# Substitutions in a nanobody against TerB

The target is the tellurite resistance protein TerB, or a domain of it, from the Bacteroidota/Chlorobiota group. The site is a helical surface where aliphatic side chains lie among charged and polar ones.

Target sequence: MPSSHYKKVLLLLKSVIFNYHGLDEDEQKILKETAEQINGTEELHWVNQFILEDDLSAFDRARGFFNTIIGEFSKEQRLEIIRQIWDANRSKGYVSEIEATSLLKIAKDWGIQSDFIAYVRSIRNNT

Starting nanobody, 113 residues: EVQLVESGGGVVQPGGSLRLSCVASRIDYNLDLMAWYRQTPGNQRDWLATILIDGFTIYADSVKGRFTVSRDNAKNTVYLQMNSLRPEDTALYYCRDIENNYWGQGTLVTVSS

Modelled complex:
Amino acid sequence: MPSSHYKKVLLLLKSVIFNYHGLDEDEQKILKETAEQINGTEELHWVNQFILEDDLSAFDRARGFFNTIIGEFSKEQRLEIIRQIWDANRSKGYVSEIEATSLLKIAKDWGIQSDFIAYVRSIRNNT
Amino acid sequence: EVQLVESGGGVVQPGGSLRLSCVASRIDYNLDLMAWYRQTPGNQRDWLATILIDGFTIYADSVKGRFTVSRDNAKNTVYLQMNSLRPEDTALYYCRDIENNYWGQGTLVTVSS
Repeated sequence: MPSSHYKKVLLLLKSVIFNYHGLDEDEQKILKETAEQINGTEELHWVNQFILEDDLSAFDRARGFFNTIIGEFSKEQRLEIIRQIWDANRSKGYVSEIEATSLLKIAKDWGIQSDFIAYVRSIRNNT
Repeated sequence: EVQLVESGGGVVQPGGSLRLSCVASRIDYNLDLMAWYRQTPGNQRDWLATILIDGFTIYADSVKGRFTVSRDNAKNTVYLQMNSLRPEDTALYYCRDIENNYWGQGTLVTVSS
């Protein structure tokens, strides 16, 4: 069973990436379904309050929050989280600015940028 | 503090090519995670591509195959090579330091016959 910190990291990262262009109904549904699957409804509530406090600063504030707790996770767990977000956005059929800039920032913050780039390259080679 | 400076814009005919450059105003500021954008009047800036210090590049689908981003780390410069230019590529082109969110003033590209 994932920890409360794991649930917060996953849901907050997914939320700020989706919310960059304004959350649509499909994205809200995806967030709700993700939270239900991991028993993270309380964590999703916390995430919504975090973003509501100041929507414009949410991404940079999220980076700060992640940096206080990311040391609790192995590099493989960090990579698993980022791959999940990347894969969810790839289902749209195009690469967004958010995927190409914000996830690279997060991967660098988390010390896994090289591993993330290797993953992205592996997908491009298979398509 | 740090200024990014784009150059190489100008007027070019459809089907032509143009190479843009981006440098930092301070010689001691090393470019790292960089991106190119463009903007037409009344519209948001459109992301075109991002390049890492090792040269790995991710492109927006709209310019894939026509535009190439490269860098010369010895010159601390990032380039945007634009080929097969179309009138809809007419825009103000910006480079951006992603980490520190610095922008340049932009360089104007006009594609017209």

All structures here are computed rather than measured, so every effect on binding is a prediction. Numbering runs sequentially along each chain, with no antibody scheme. Each mutant is built from, and compared with, the best design so far, called the incumbent.

## R96D

R96D loosens the nanobody's predicted hold. In CDR3, R96 forms a salt bridge with target E97 but lies near the like charge of target K105. Aspartate reverses both relationships, and the complex becomes uncertain, suggesting that the bridge matters more than the repulsion.

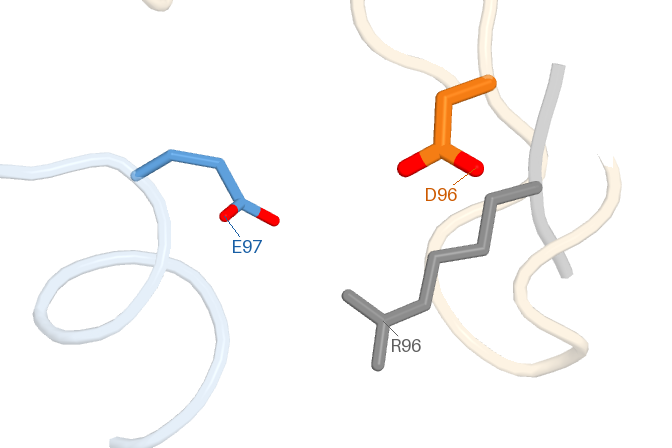
R96D beside target E97, with the old side chain gray, the new one orange and target residues blue. These views use one predicted model apiece and draw its polar contacts as dashes; the description keeps to bonds found in a majority of the models.

## T50V+T57V+I98F

If T50V+T57V+I98F is made, the incumbent is expected to remain the better binder. In CDR2, T50 grazes the target and T57 makes a backbone hydrogen bond to target R124; CDR3's I98 rests against target T101 and K105. The mutant cannot be placed reliably, and no single substitution can be blamed.

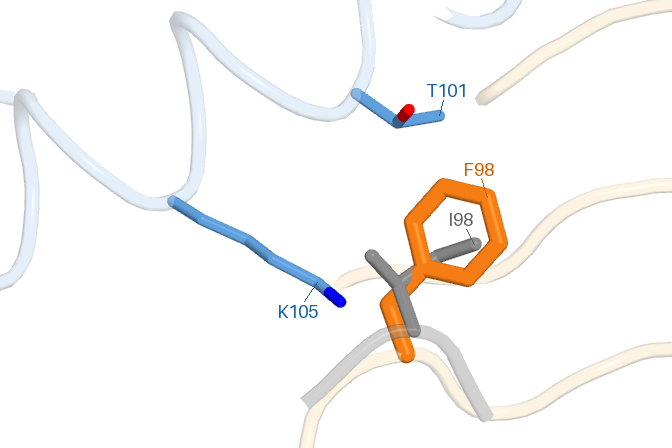
I98F with target T101 and K105.

## L33M+T57S+I58L

The computed verdict on L33M+T57S+I58L is that it stabilizes binding. CDR1's residue 33 still meets target L104, while CDR2's residues 57 and 58 keep their contacts with target R124 and A100, respectively. Binder L52 gains contact with target L104, so the hydrophobic fit may be closer. All three substitutions carry forward.

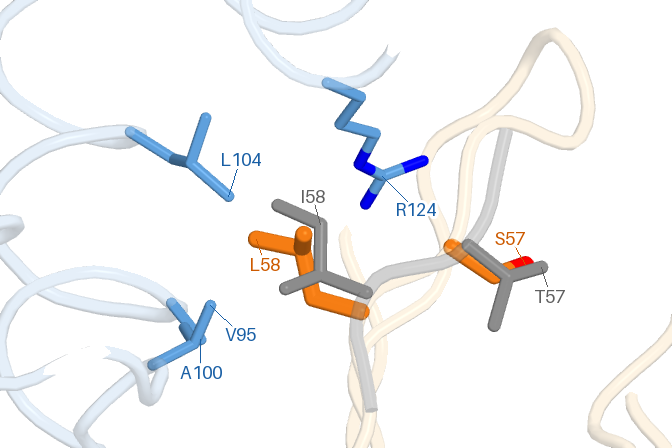
I58L and T57S with target V95, A100, L104 and R124.

## L52Y+Y59R+N101E

L52Y+Y59R+N101E merits a look because it greatly impairs predicted binding. Binder L52 lies against target L104, Q113 and I117, whereas CDR2's Y59 only brushes target V95 and CDR3's N101 has no steady partner. The mutant yields no dependable structure to explain the loss.

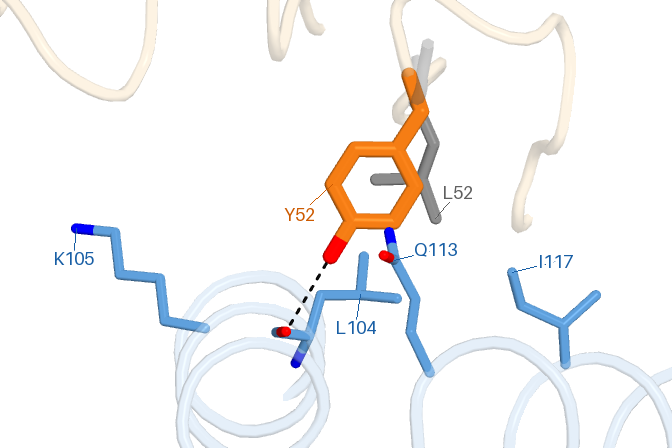
L52Y with target L104, K105, Q113 and I117.

## L52Y+Y59R+R96K

With L52Y+Y59R+R96K, the modelled hold is far looser. Lysine retains the positive charge that R96 places near target K105, but the new contacts are uncertain. L52Y+Y59R, shared with the previous mutant, may be poorly tolerated in this background.

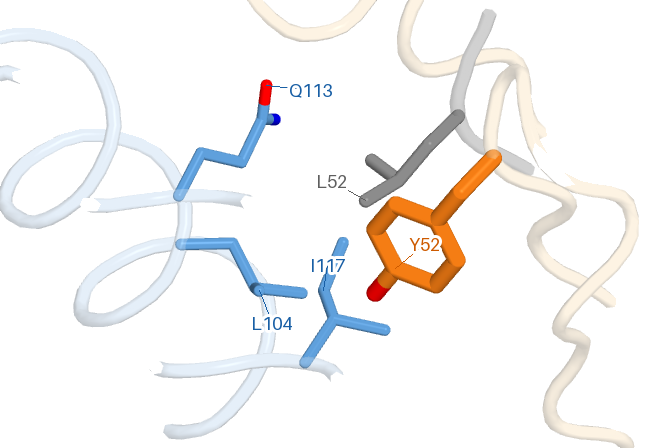
L52Y with target L104, Q113 and I117.

## F56Y+L58W+Y59F

Should F56Y+L58W+Y59F go ahead, the incumbent is predicted to bind far better. In CDR2, F56 covers target I117, V120 and R121, and L58 touches target A100. Bulky tryptophan might crowd this surface, though a triple mutant with no settled position cannot establish that.

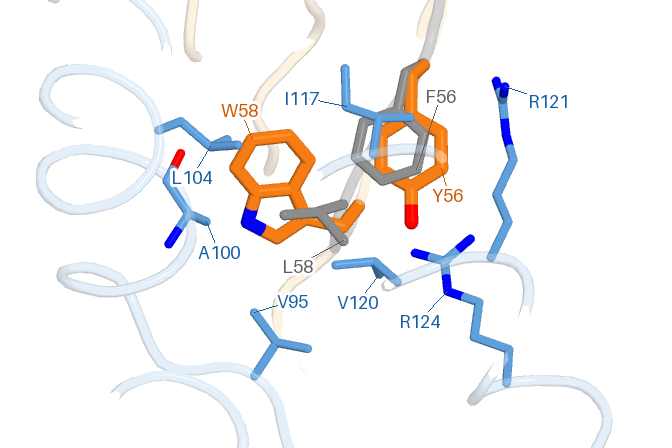
L58W and F56Y, overlaid on the incumbent's pose, near target A100, L104, I117, V120 and R121.

## L52Y+F56H+N101E

L52Y+F56H+N101E is predicted to stabilize binding. Y52 keeps leucine's partners, reaches target K108 and hydrogen-bonds to the backbone of target L104, which a leucine side chain cannot do. H56 leaves phenylalanine's patch for target S114, while E101 only skims target K105.

The nanobody shifts. M33 gains contact with target K105, T50 with target L104, and S57 makes a backbone hydrogen bond to target R121; framework W47 loses target S96, and L58 loses target A100. Since L52Y+N101E fares badly alongside Y59R, its value appears to depend on its neighbours. This mutant becomes the incumbent.

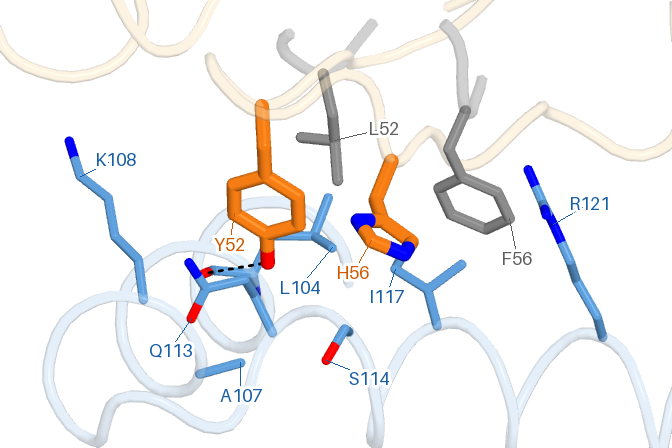
L52Y and F56H with target L104, K108, Q113, S114, I117 and R121.

## D54N+R96K+E99D

D54N+R96K+E99D is of interest because it sharply weakens computed binding. CDR2's D54 lightly touches target Q113, while CDR3's R96 and E99 form salt bridges with target E97 and R63, respectively. Shorter side chains might miss those partners, but the mutant's geometry is unresolved.

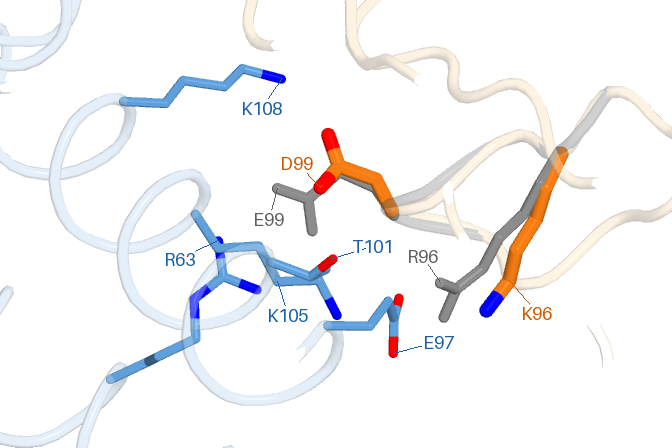
E99D and R96K, overlaid on the incumbent's pose, near target R63, E97, K105 and K108.

## Y52T

Y52T makes the predicted grip much looser. Threonine retains target Q113 but gives up target L104, K108 and I117, including the backbone hydrogen bond. Binder E101 gains a salt bridge with target K105, and E99 escapes the like charge of target D109, yet these gains apparently cannot replace tyrosine's reach.

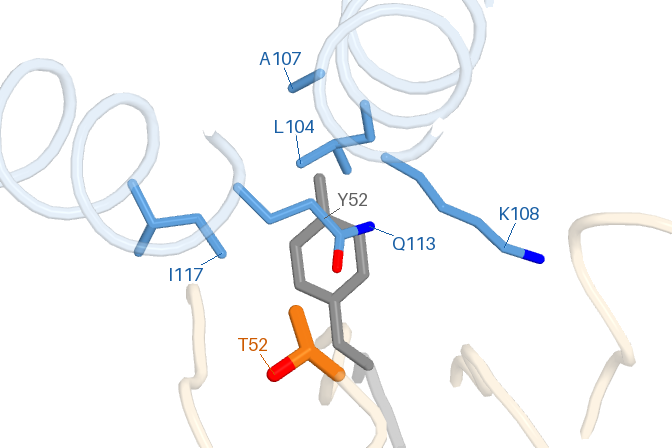
Y52T with target L104, A107, K108, Q113 and I117.

## I98A

If I98A is made, the incumbent is expected to be much the better binder. Isoleucine spans target T101 and K105, both of which offer nonpolar carbon despite their polar groups. Alanine is probably too short, and no reliable complex emerges.

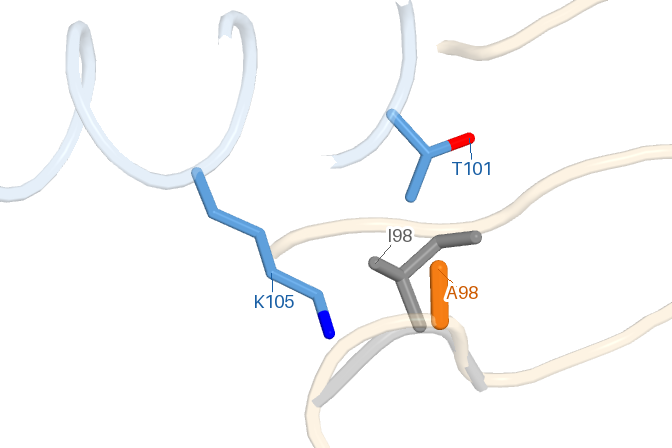
I98A, overlaid on the incumbent's pose, near target T101 and K105.

## D54N

The modelled verdict on D54N is strongly destabilizing for binding. Asparagine preserves size but removes charge, and the nanobody's placement becomes doubtful. The faint contact with target Q113 does not explain this. D54N alone could account for the result of D54N+R96K+E99D, leaving the other two substitutions unjudged.

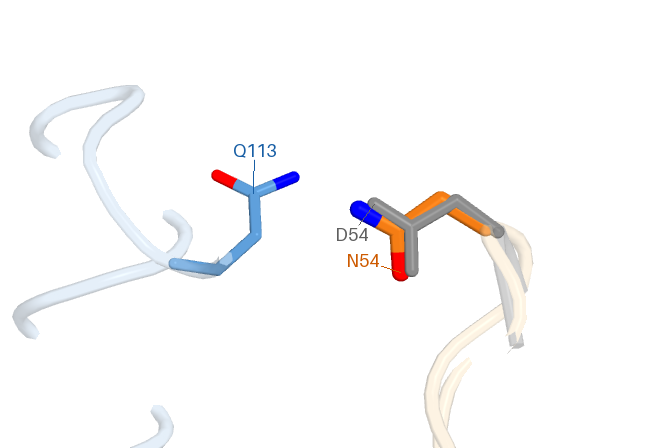
D54N, overlaid on the incumbent's pose, near target Q113.

## T50Q+Y52F+I98K

T50Q+Y52F+I98K deserves attention because it severely impairs predicted binding. It lengthens a side chain beside target L104, removes Y52's hydroxyl and brings positive charge toward target K105. Any of these could hurt, and there is no trustworthy structure to separate them.

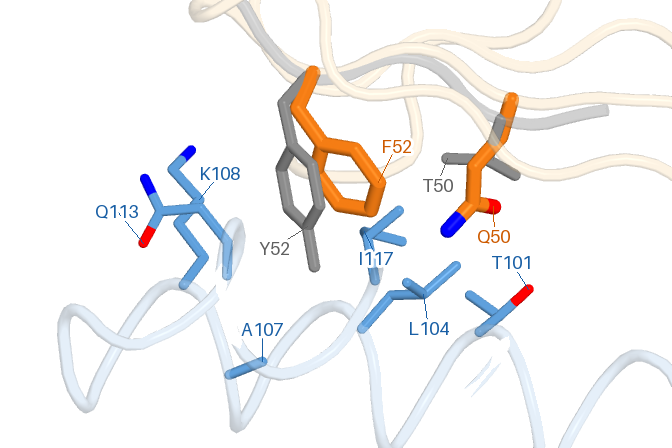
Y52F and T50Q, overlaid on the incumbent's pose, near target T101, L104, K108 and I117.

## H56N+Y59E+R96H

H56N+Y59E+R96H leaves the computed hold about as tight as before. N56 still meets target S114. E59 keeps the backbone hydrogen bond to target R124 and adds a salt bridge with target R121, while framework D61 gains contact with target R124. However, H96 loses the bridge to target E97, and I98 loses target T101. Gains and losses plausibly cancel, and the incumbent stays.

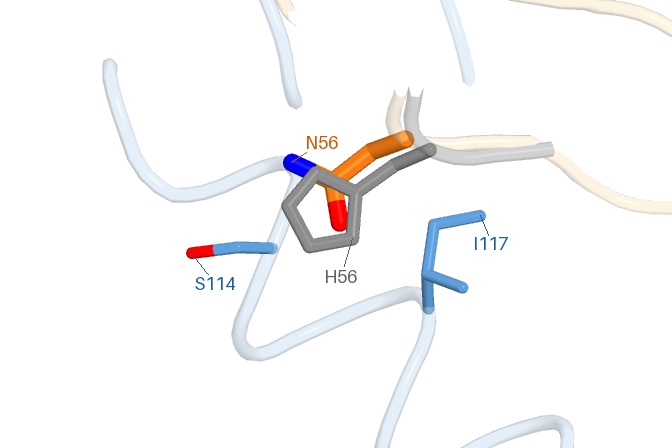
H56N with target S114 and I117.

## D32W+Y59E+R96H

If D32W+Y59E+R96H goes ahead, the incumbent is predicted to bind far more tightly. Tryptophan cannot make the salt bridge between CDR1's D32 and target K108, and no clear binding mode remains. Because Y59E+R96H is tolerated alongside H56N, D32W is the likeliest cause.

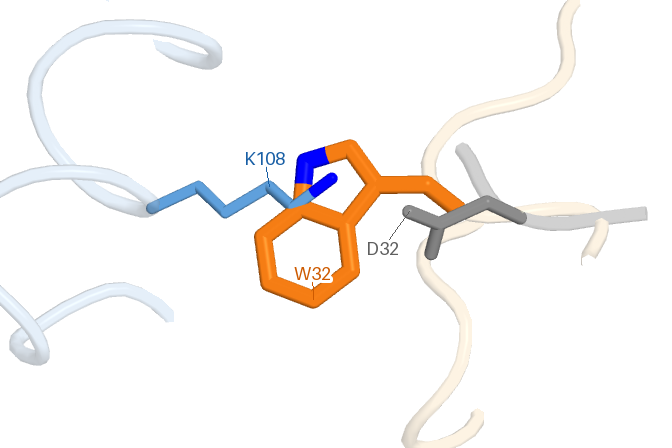
D32W, overlaid on the incumbent's pose, near target K108.

## D32E+T50D+S57T

D32E+T50D+S57T is computed to destabilize binding greatly. The original residues meet target K108, L104 and R121, respectively; their replacements cannot be located with confidence. Burying aspartate against leucine would be costly, although T50D is not tested alone.

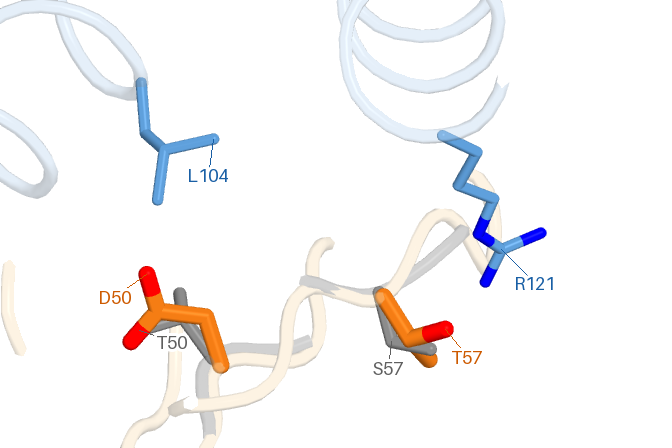
T50D and S57T, overlaid on the incumbent's pose, near target L104 and R121.

## Y59R

Y59R merits a look because it improves predicted binding. Residue 59 keeps its backbone hydrogen bond to target R124, and binder L58 and D61 now settle against that same arginine. The benefit therefore seems indirect. A substitution present in two poor mutants can thus help in another background, and Y59R carries forward.

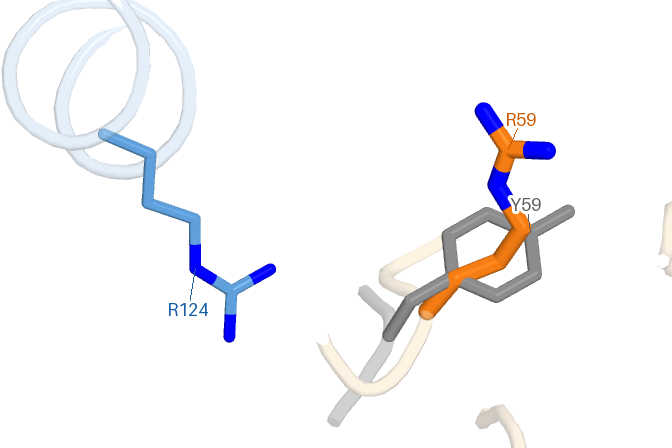
Y59R with target R124.

## D54Y+S57K+R59K

With D54Y+S57K+R59K, the expected hold is far looser. D54 now hydrogen-bonds to target Q113, while S57 and R59 make backbone hydrogen bonds to target R121 and R124. Losing the aspartate or adding lysine near these arginines may be responsible, but the mutant's arrangement is uncertain.

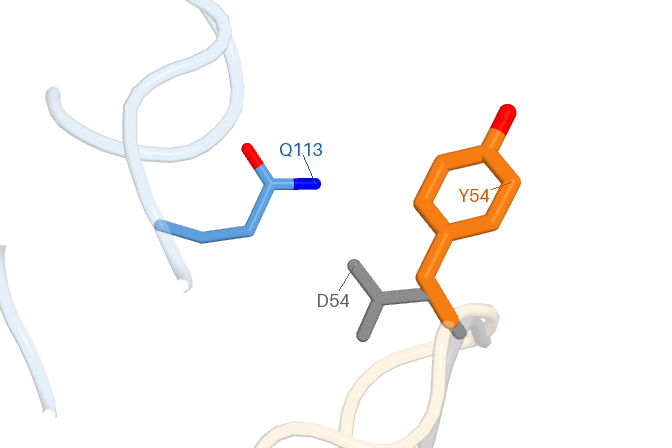
D54Y, overlaid on the incumbent's pose, near target Q113.

## L58F

Should L58F be made, the incumbent is predicted to remain much the stronger binder. L58 now nestles among target L104, I117, V120 and R124. Phenylalanine gives no convincing fit, probably because its rigid ring is too large for this space.

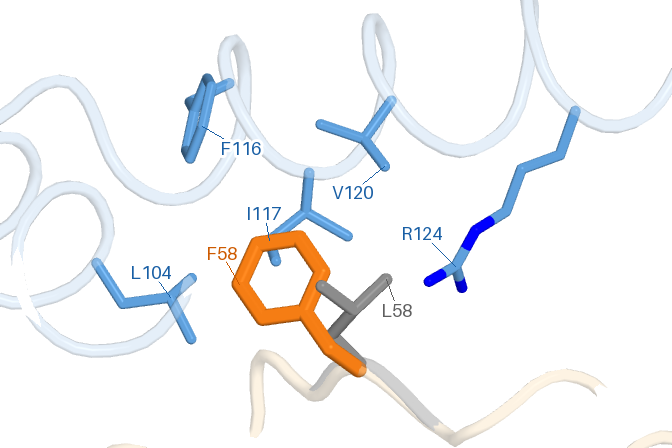
L58F, overlaid on the incumbent's pose, near target L104, F116, I117, V120 and R124.

## L33M+L52Y+F56H+T57S+I58L+Y59R+N101E

The best design is the incumbent established by Y59R, which carries these seven substitutions. It is predicted to bind far better than the starting nanobody, and its interface is modelled with confidence.

Final sequence: EVQLVESGGGVVQPGGSLRLSCVASRIDYNLDMMAWYRQTPGNQRDWLATIYIDGHSLRADSVKGRFTVSRDNAKNTVYLQMNSLRPEDTALYYCRDIENEYWGQGTLVTVSS

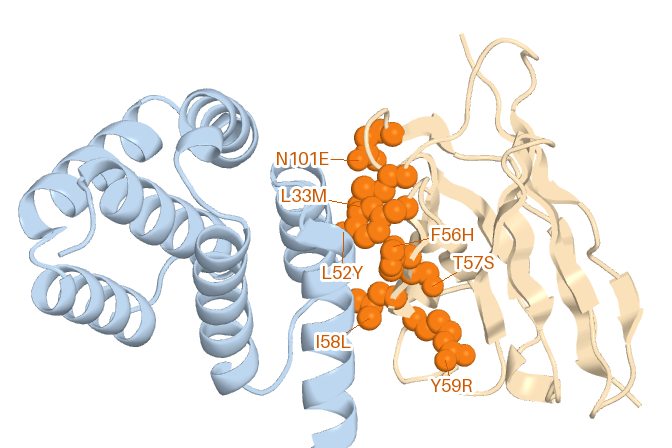
The final complex, with the target pale blue, the binder pale orange and side chains that differ from the start as orange spheres.

## What TerB wants from a binder

The predictions favor a closely fitted hydrophobic centre around target L104 and I117. On the binder, this means tyrosine at 52 for both packing and hydrogen bonding, and leucine at 58, supported by M33 and T50. Position 98 favors a substantial aliphatic side chain against target T101 and K105.

Around this centre, they favor complementary polar groups: D32 facing target K108, E99 facing target R63 and K108, D61 facing target R124, and D54 facing target Q113. Binder R96 and framework Y37 and W47 engage target E97. Binder positions 57 and 59 contribute backbone hydrogen bonds, and positions 56, 59 and 96 tolerate some change when substituted together.

The predictions argue against aromatic bulk at binder position 58, small side chains at 52 or 98, and loss of the aspartate at 54. Less certainly, since the evidence comes from combined substitutions, they also disfavor removing the acid at 32 or placing a charge at 50 or 98.